Researcher: The target is a putative quinol monooxygenase from Simiduia: MSATRINRFVAKAGQADALKLFLTELIPYITASPGCESCELLQQESQKTEFFIVEKWHDKAAHQASVAGFPKDKIQSAMALLAEAPQGNYYQRC

The starting binder is an antibody Fv: VH: QVQLVQSGAEVKKPGSSVKVSCKASGYDDEINYDNWVRQAPGQGLEWMGEIYPDDGKTYYNEKFKAKATITADKSTSTAYMELSSLRSEDTAVYYCARRPAFTLPAPFYWGQGTTVTVSS VL: DIQMTQSPSSLSASVGDRVTITCRASQDVQVVLNWYQQKPGKAPKLLIYYADFLKSGVPSRFSGSGSGTDFTFTISSLQPEDIATYFCQQALYPPYTFGGGTKVEIK

Structure prediction before any mutation:
Amino acid sequence: MSATRINRFVAKAGQADALKLFLTELIPYITASPGCESCELLQQESQKTEFFIVEKWHDKAAHQASVAGFPKDKIQSAMALLAEAPQGNYYQRC
Amino acid sequence: QVQLVQSGAEVKKPGSSVKVSCKASGYDDEINYDNWVRQAPGQGLEWMGEIYPDDGKTYYNEKFKAKATITADKSTSTAYMELSSLRSEDTAVYYCARRPAFTLPAPFYWGQGTTVTVSS
Amino acid sequence: DIQMTQSPSSLSASVGDRVTITCRASQDVQVVLNWYQQKPGKAPKLLIYYADFLKSGVPSRFSGSGSGTDFTFTISSLQPEDIATYFCQQALYPPYTFGGGTKVEIK
Repeated sequence: MSATRINRFVAKAGQADALKLFLTELIPYITASPGCESCELLQQESQKTEFFIVEKWHDKAAHQASVAGFPKDKIQSAMALLAEAPQGNYYQRC
Repeated sequence: QVQLVQSGAEVKKPGSSVKVSCKASGYDDEINYDNWVRQAPGQGLEWMGEIYPDDGKTYYNEKFKAKATITADKSTSTAYMELSSLRSEDTAVYYCARRPAFTLPAPFYWGQGTTVTVSS
Repeated sequence: DIQMTQSPSSLSASVGDRVTITCRASQDVQVVLNWYQQKPGKAPKLLIYYADFLKSGVPSRFSGSGSGTDFTFTISSLQPEDIATYFCQQALYPPYTFGGGTKVEIK
């Protein structure tokens, strides 16, 4: 069953550009992952520290395999840029 | 909410083995990484190992590699830890703990603990 | 193995006091540092992960800070229910080692 994943990221003050760089580099990895149908990085127009990644997947398992395949050390080091824990959920098409 | 329920307390003789179970219940959409943590009487916490659900690969603290065998049964949502060749030094409370996503560095859910007592 | 040195090993403070606990890693663990609360006879409870992310449902009087090798855990206003032992844990490189704990008591 197809799945949409939406993840929200909020940078610490002064870290918006660094977070944007990291998330921009993450997009090719996600897009190339088996089962990825589309992936978009969005930045809030006025709150420049706020980002979303909207991902479409063949199923939840494809998304989960992509997450597990990403270098853990890069994920962990990126957490230093965030003001709060990333928030993500699965959504279904209405 | 995920709840972890461990098997009951065990009293064992030296040289025997014990297998502790940890059954998860409740809804969870994410892959879950089961950890085992030991606490000897009056002592601190020791990470023993973690099993990855994708391939069943287990990562052990070297201190426990010859002592513990960590397994999981995905169909029953149950993790297991077997301790072999028990000695009095293995007397401790053993916790299972579940890290609910690859990207999280810590278990969010903990079992109640299983006391294993090894006495001659 | 990365050694985690926690200090103090115990402390006593009054209700309402600010309590500070430190944790030092023997090598750089970036921000991959967790804080747990453990009450006698109970399992540990995660309070803080990634050095400063407060777990949902944990009171806001708890906070964490630091990166690299030096980390701080703070209770801004100690409450009677905060009597417990607190542990740090690095989770960057296995084995994921815990600090020795800090026993917090009320005067």

How does it sit?

Modeller: Structures and outcomes here are all computed, not measured experimentally. With each chain numbered sequentially, heavy-chain loops meet the target around Q64 to I75, while the light chain covers Q76 to A85 and reaches K72. Salt bridges involve target R5, K12 and K60. Each step is compared with the incumbent, the best design so far.

Researcher: Light-chain F53 rests against target M79, L82, E84 and A85. Does binding survive F53W intact?

Modeller: No, it is predicted to weaken. No reliable pose emerges, but tryptophan may fit this patch less well than phenylalanine.

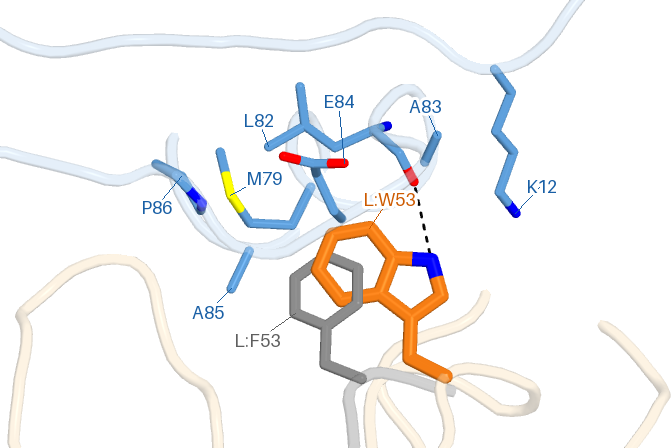
Light-chain F53W near target M79, L82, E84 and A85, with the old side chain gray, the new orange and target residues blue. Here and below, any dashes link polar atoms that lie close in one sampled model; the text counts only contacts that most of the models share.

Researcher: Heavy-chain D29 salt-bridges target K60 and makes a backbone hydrogen bond to Q64; light-chain Y50 lies against target Q76 and M79. How would D29Q/Y50D fare?

Modeller: Likely worse than the incumbent. The pose is uncertain; losing either the charge pair or the ring could be responsible.

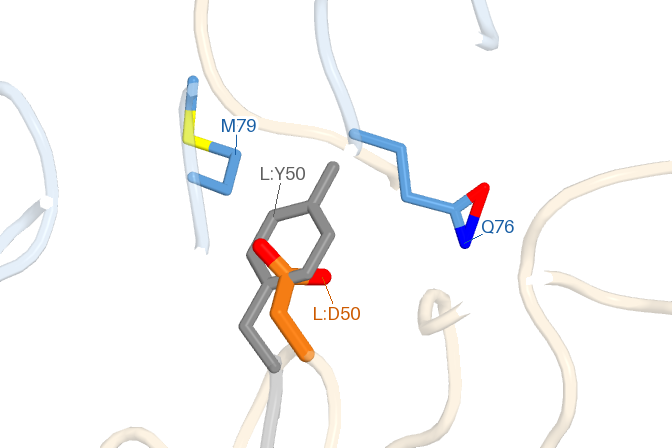
Light-chain Y50D beside target Q76 and M79.

Researcher: Heavy-chain Y33 grazes target A68, and light-chain V31 contacts target M79 and A80. Would Y33S/V31T make the binder better?

Modeller: Probably not; it looks worse, with no dependable pose. Both swaps remove nonpolar surface, which may matter.

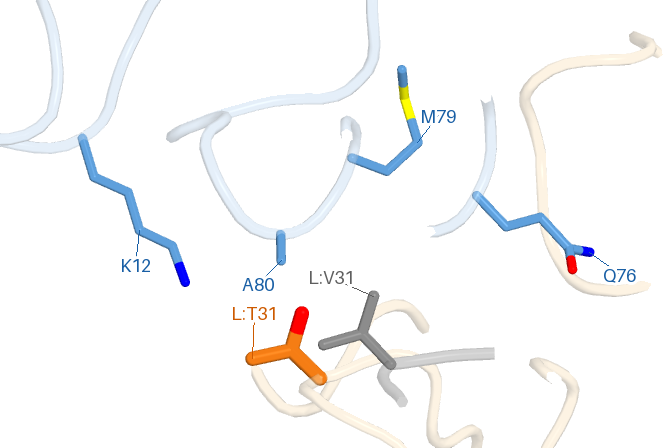
Light-chain V31T near target M79 and A80.

Researcher: Heavy-chain F102 touches target V67, A68, K72 and I75, while light-chain Y50 covers target Q76 and M79. How should F102W/Y50L rank?

Modeller: Below the incumbent in predicted binding. Its placement is too uncertain for contacts to explain why.

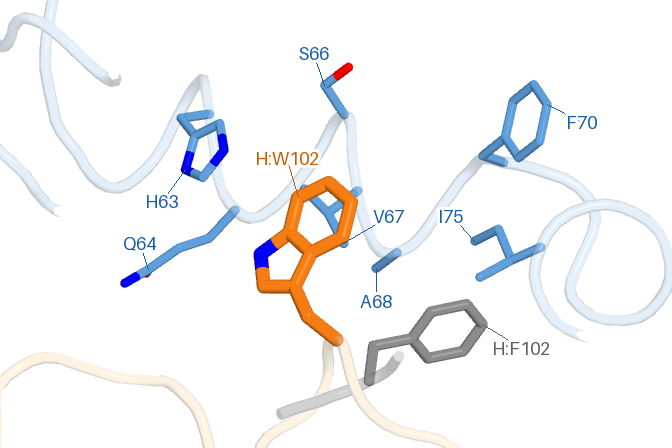
Heavy-chain F102W, laid onto the earlier pose, near target V67, A68 and I75.

Researcher: Heavy-chain L104 has no consistent target contact. Does binding survive L104D?

Modeller: Yes, and it is predicted to improve, so the swap stays. The aspartate finds no steady partner either, although light-chain Q30 gains a hydrogen bond to target S77. The effect may be indirect.

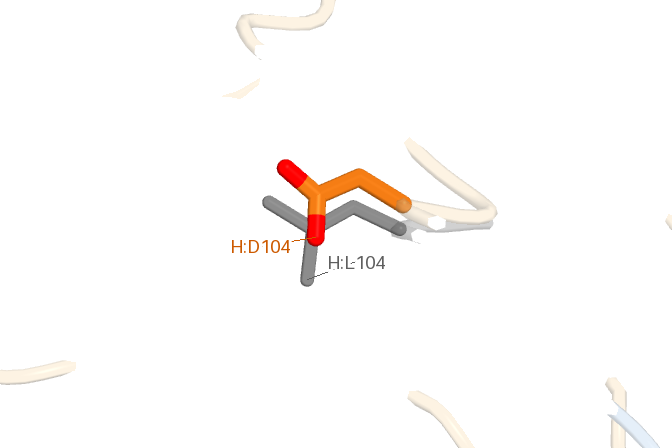
Heavy-chain L104D, with no target residue close enough to draw.

Researcher: Heavy-chain I31 leans on target Q64, and light-chain L92 brushes target Q76. Were the binder to carry I31V/L92R, how would it fare?

Modeller: Likely better, and both are kept. Heavy-chain V31 touches target Q64 and V67; light-chain R92 lies against target D73, salt-bridges it and hydrogen-bonds to Q76. Charge pairing and a snugger fit may both help, but neither swap is isolated.

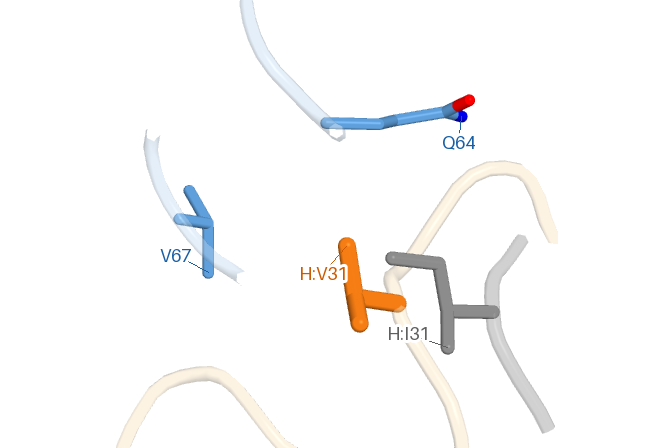
Heavy-chain I31V beside target Q64 and V67.

Researcher: Heavy-chain R99 sits near the like-charged target K72, and heavy-chain P105 lacks a steady contact. Would R99E/P105F make the binder better?

Modeller: Probably, yes; this becomes the incumbent. The glutamate salt-bridges target K72, and the phenylalanine settles against K72 and I75. Plausibly, repulsion becomes attraction while the ring covers nonpolar surface, including the lysine's carbon chain. Their separate shares are unknown.

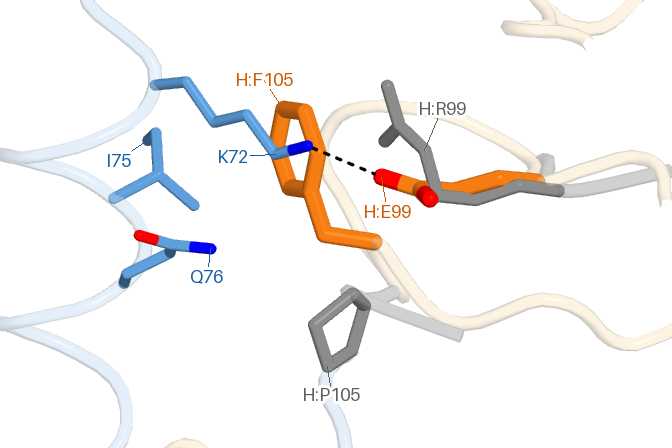
Heavy-chain R99E/P105F near target K72, I75 and Q76.

Researcher: Heavy-chain D104 still has no regular partner. Where should D104G rank?

Modeller: Above the incumbent, by prediction, and it is carried forward. Glycine makes a backbone hydrogen bond to target Q76, while heavy-chain F102 leaves target F9, V67 and I75 for P86. Dropping the side chain may let the loop settle differently.

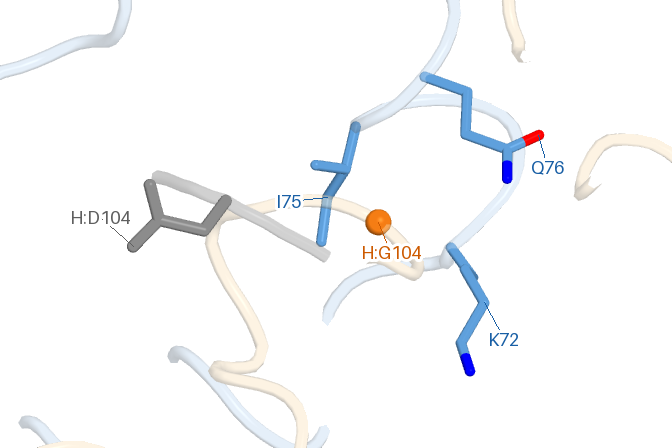
Heavy-chain D104G near target K72, I75 and Q76, with the old binder laid onto the new pose.

Researcher: Heavy-chain Y33 skims target A68 and K72; light-chain Y49 skims target M79 and A85. Does binding survive Y33S/Y49I intact?

Modeller: No, predicted binding weakens greatly. The serine holds no steady contact, and the isoleucine just reaches target A85. The pose shifts, and heavy-chain V31 loses target Q64 and V67. Either tyrosine may help position the binder despite touching the target only lightly.

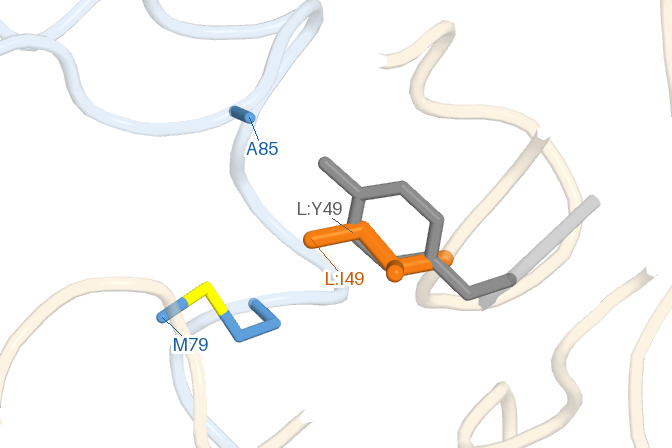
Light-chain Y49I near target M79 and A85.

Researcher: Neither heavy-chain D54 nor light-chain P94 consistently touches the target. How would D54Y/P94Y fare?

Modeller: Likely better, so both join the incumbent. Heavy-chain Y54 covers target A65 and A68, and heavy-chain Y52 gains a hydrogen bond to that A68's backbone, though bonds to target K60 and Q64 are lost. Small alanines plausibly leave room for a ring. Light-chain Y94 finds no steady partner, but could contribute indirectly.

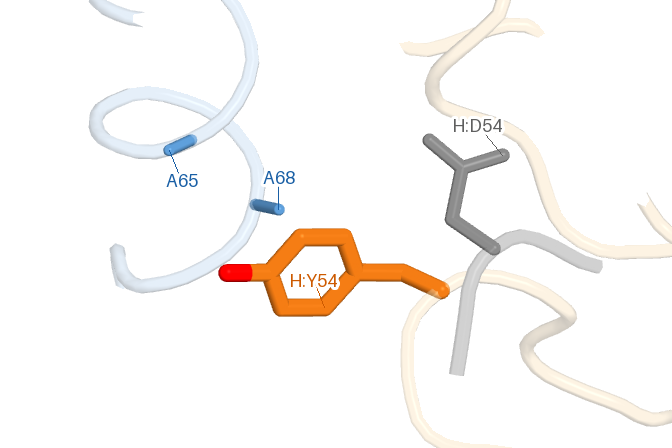
Heavy-chain D54Y beside target A65 and A68.

Researcher: Light-chain F53 rests on target L82, E84 and A85, while light-chain R92 now only grazes target D73, Q76 and S77. Would F53R/R92L improve the binder?

Modeller: Probably not; it looks far worse. In a shifted pose, the new arginine touches target L82 and hydrogen-bonds to the L82 and E84 backbones, while the leucine meets target Q76. Those bonds may be poor compensation for the ring, though either swap could be at fault.

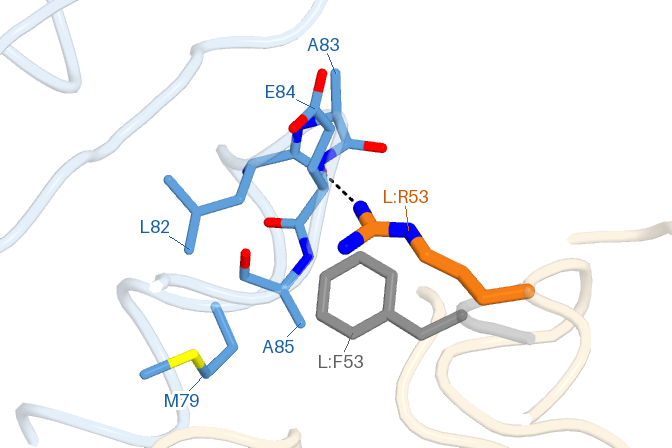
Light-chain F53R near target L82, E84 and A85.

Researcher: Heavy-chain Y33 now presses against target K72, to which light-chain Y96 hydrogen-bonds. How should Y33V/Y96F rank?

Modeller: Below the incumbent, as modelled. The valine has no lasting contact, and the phenylalanine, lacking a hydroxyl, only brushes target K72. Both swaps seem to loosen the hold on that lysine.

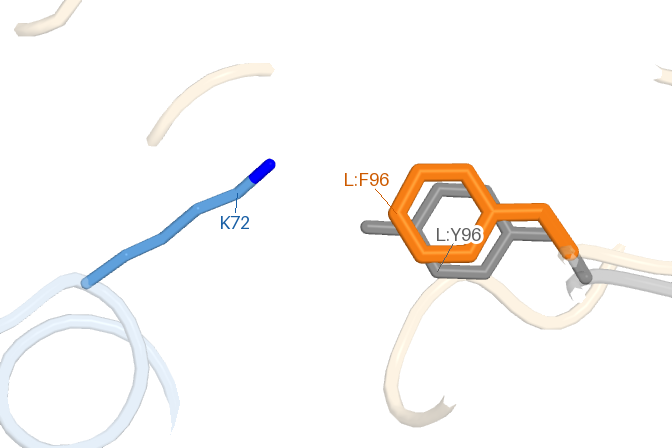
Light-chain Y96F beside target K72.

Researcher: Heavy-chain F105 covers target K72 and I75; light-chain Y49 contacts target A85. Does binding survive F105A/Y49F intact?

Modeller: No, it is expected to weaken. Light-chain F49 retains target A85, but heavy-chain A105 merely grazes target Q76. Losing the heavy-chain ring is the likelier cause, though it is not tested alone.

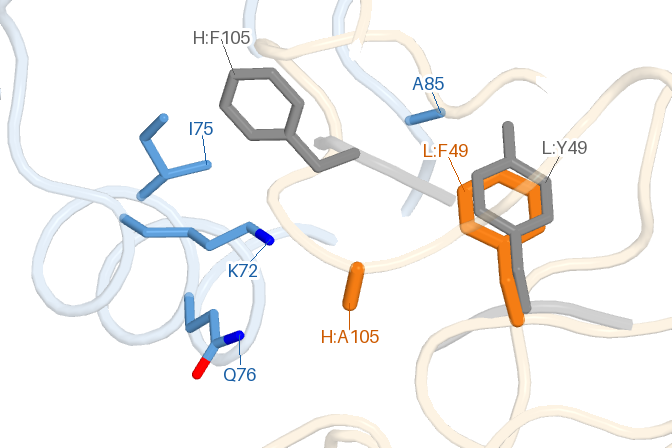
Heavy-chain F105A and light-chain Y49F with target K72, I75, Q76 and A85.

Researcher: Light-chain Y50 still lies against target Q76 and M79. How would the binder fare with Y50S alone?

Modeller: Likely far worse. Serine scarcely reaches target M79, and several heavy-chain contacts with target A68 disappear. The ring may both fill space locally and steady the wider interface.

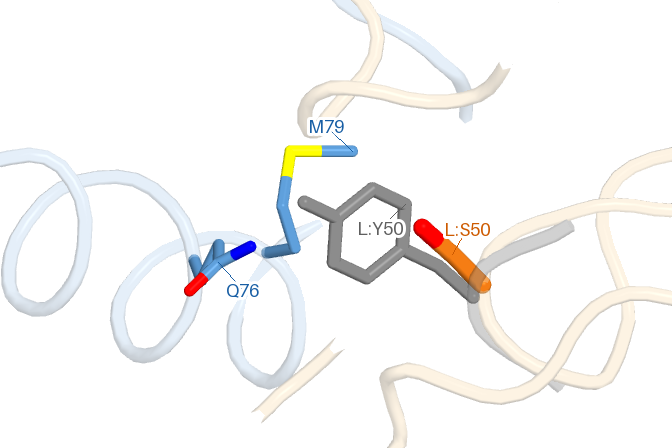
Light-chain Y50S beside target Q76 and M79.

Researcher: Heavy-chain E30 touches target Q64, and light-chain A91 makes a backbone hydrogen bond to target Q76. Would E30D/A91T make the binder better?

Modeller: Probably not; it looks about unchanged, so the incumbent stays. The shorter aspartate only skims target Q64, while threonine keeps the backbone bond, which needs no particular side-chain group.

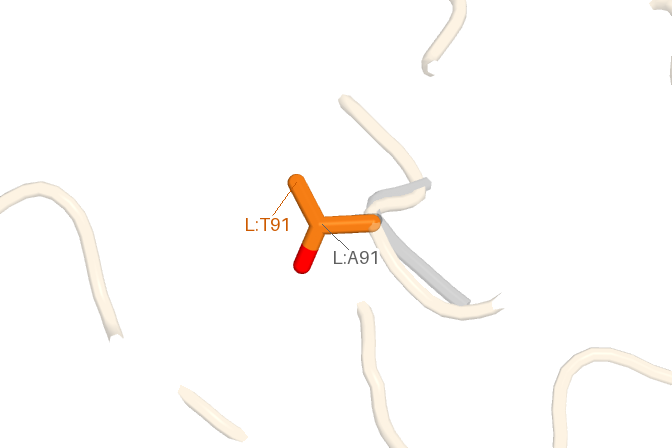
Light-chain A91T, with no target residue near enough to show.

Researcher: Light-chain Y50 meets target Q76 and M79, and light-chain F53 meets target L82, E84 and A85. Where should Y50H/F53L rank?

Modeller: Far below the incumbent in predicted binding. Histidine keeps both partners, but leucine contacts target M79 instead of the loop, and light-chain A91 loses its bond to target Q76. The smaller side chains may cover this surface less well.

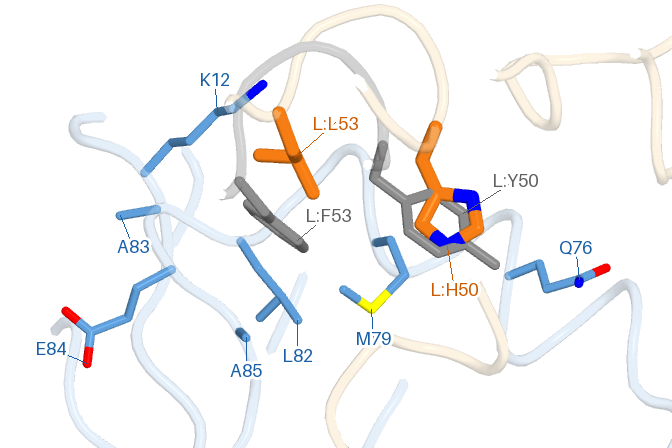
Light-chain Y50H/F53L near target Q76, M79, L82, E84 and A85.

Researcher: Heavy-chain F105 sits against target K72 and I75. Does binding survive F105Y?

Modeller: Yes, it is predicted to stay about intact, and the incumbent is retained. Tyrosine contacts target K72, though no longer I75, suggesting that either ring can serve.

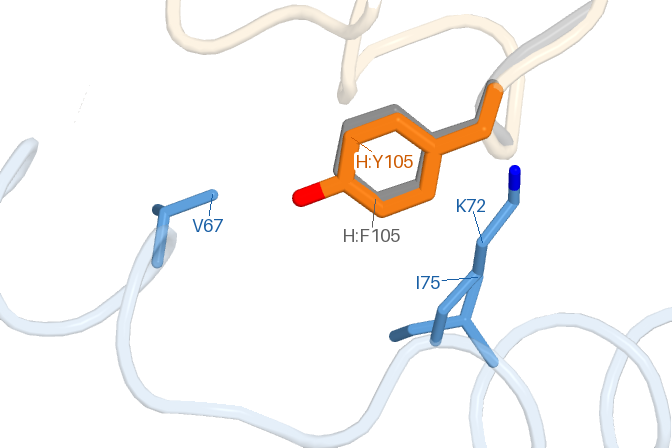
Heavy-chain F105Y near target V67, K72 and I75.

Researcher: Which design is best overall?

Modeller: The one carrying heavy-chain I31V/D54Y/R99E/L104G/P105F and light-chain L92R/P94Y. It is predicted to bind far better than the start, with a confidently modelled interface: VH: QVQLVQSGAEVKKPGSSVKVSCKASGYDDEVNYDNWVRQAPGQGLEWMGEIYPYDGKTYYNEKFKAKATITADKSTSTAYMELSSLRSEDTAVYYCAREPAFTGFAPFYWGQGTTVTVSS VL: DIQMTQSPSSLSASVGDRVTITCRASQDVQVVLNWYQQKPGKAPKLLIYYADFLKSGVPSRFSGSGSGTDFTFTISSLQPEDIATYFCQQARYYPYTFGGGTKVEIK

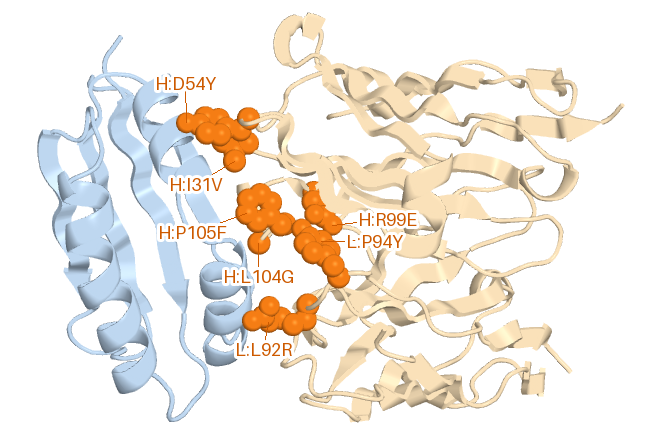
The whole final complex, target pale blue and binder pale orange, with side chains that differ from the start as orange spheres.

Researcher: What does this target want from a binder?

Modeller: The predictions favor surrounding target K72 with acids and rings: salt bridges from heavy-chain E50 and E99, packing from heavy-chain Y33 and either F105 or Y105, and a hydrogen bond from light-chain Y96. Along target Q64 to A68, they favor compact heavy-chain V31 beside aromatic Y52 and Y54.

They also favor light-chain Y50 over target Q76 and M79, light-chain V31 against target M79 and A80, and light-chain F53 and Y49 on the target loop around A85. Glycine is the best residue tried at heavy-chain 104. Light-chain R92 belongs to the favored design, though its salt bridge does not persist.

They argue against shrinking light-chain Y50 or enlarging light-chain F53. Paired swaps, which leave individual blame uncertain, also discourage removing that phenylalanine's ring, stripping the rings or hydroxyl around target K72, or leaving a positive charge beside that lysine.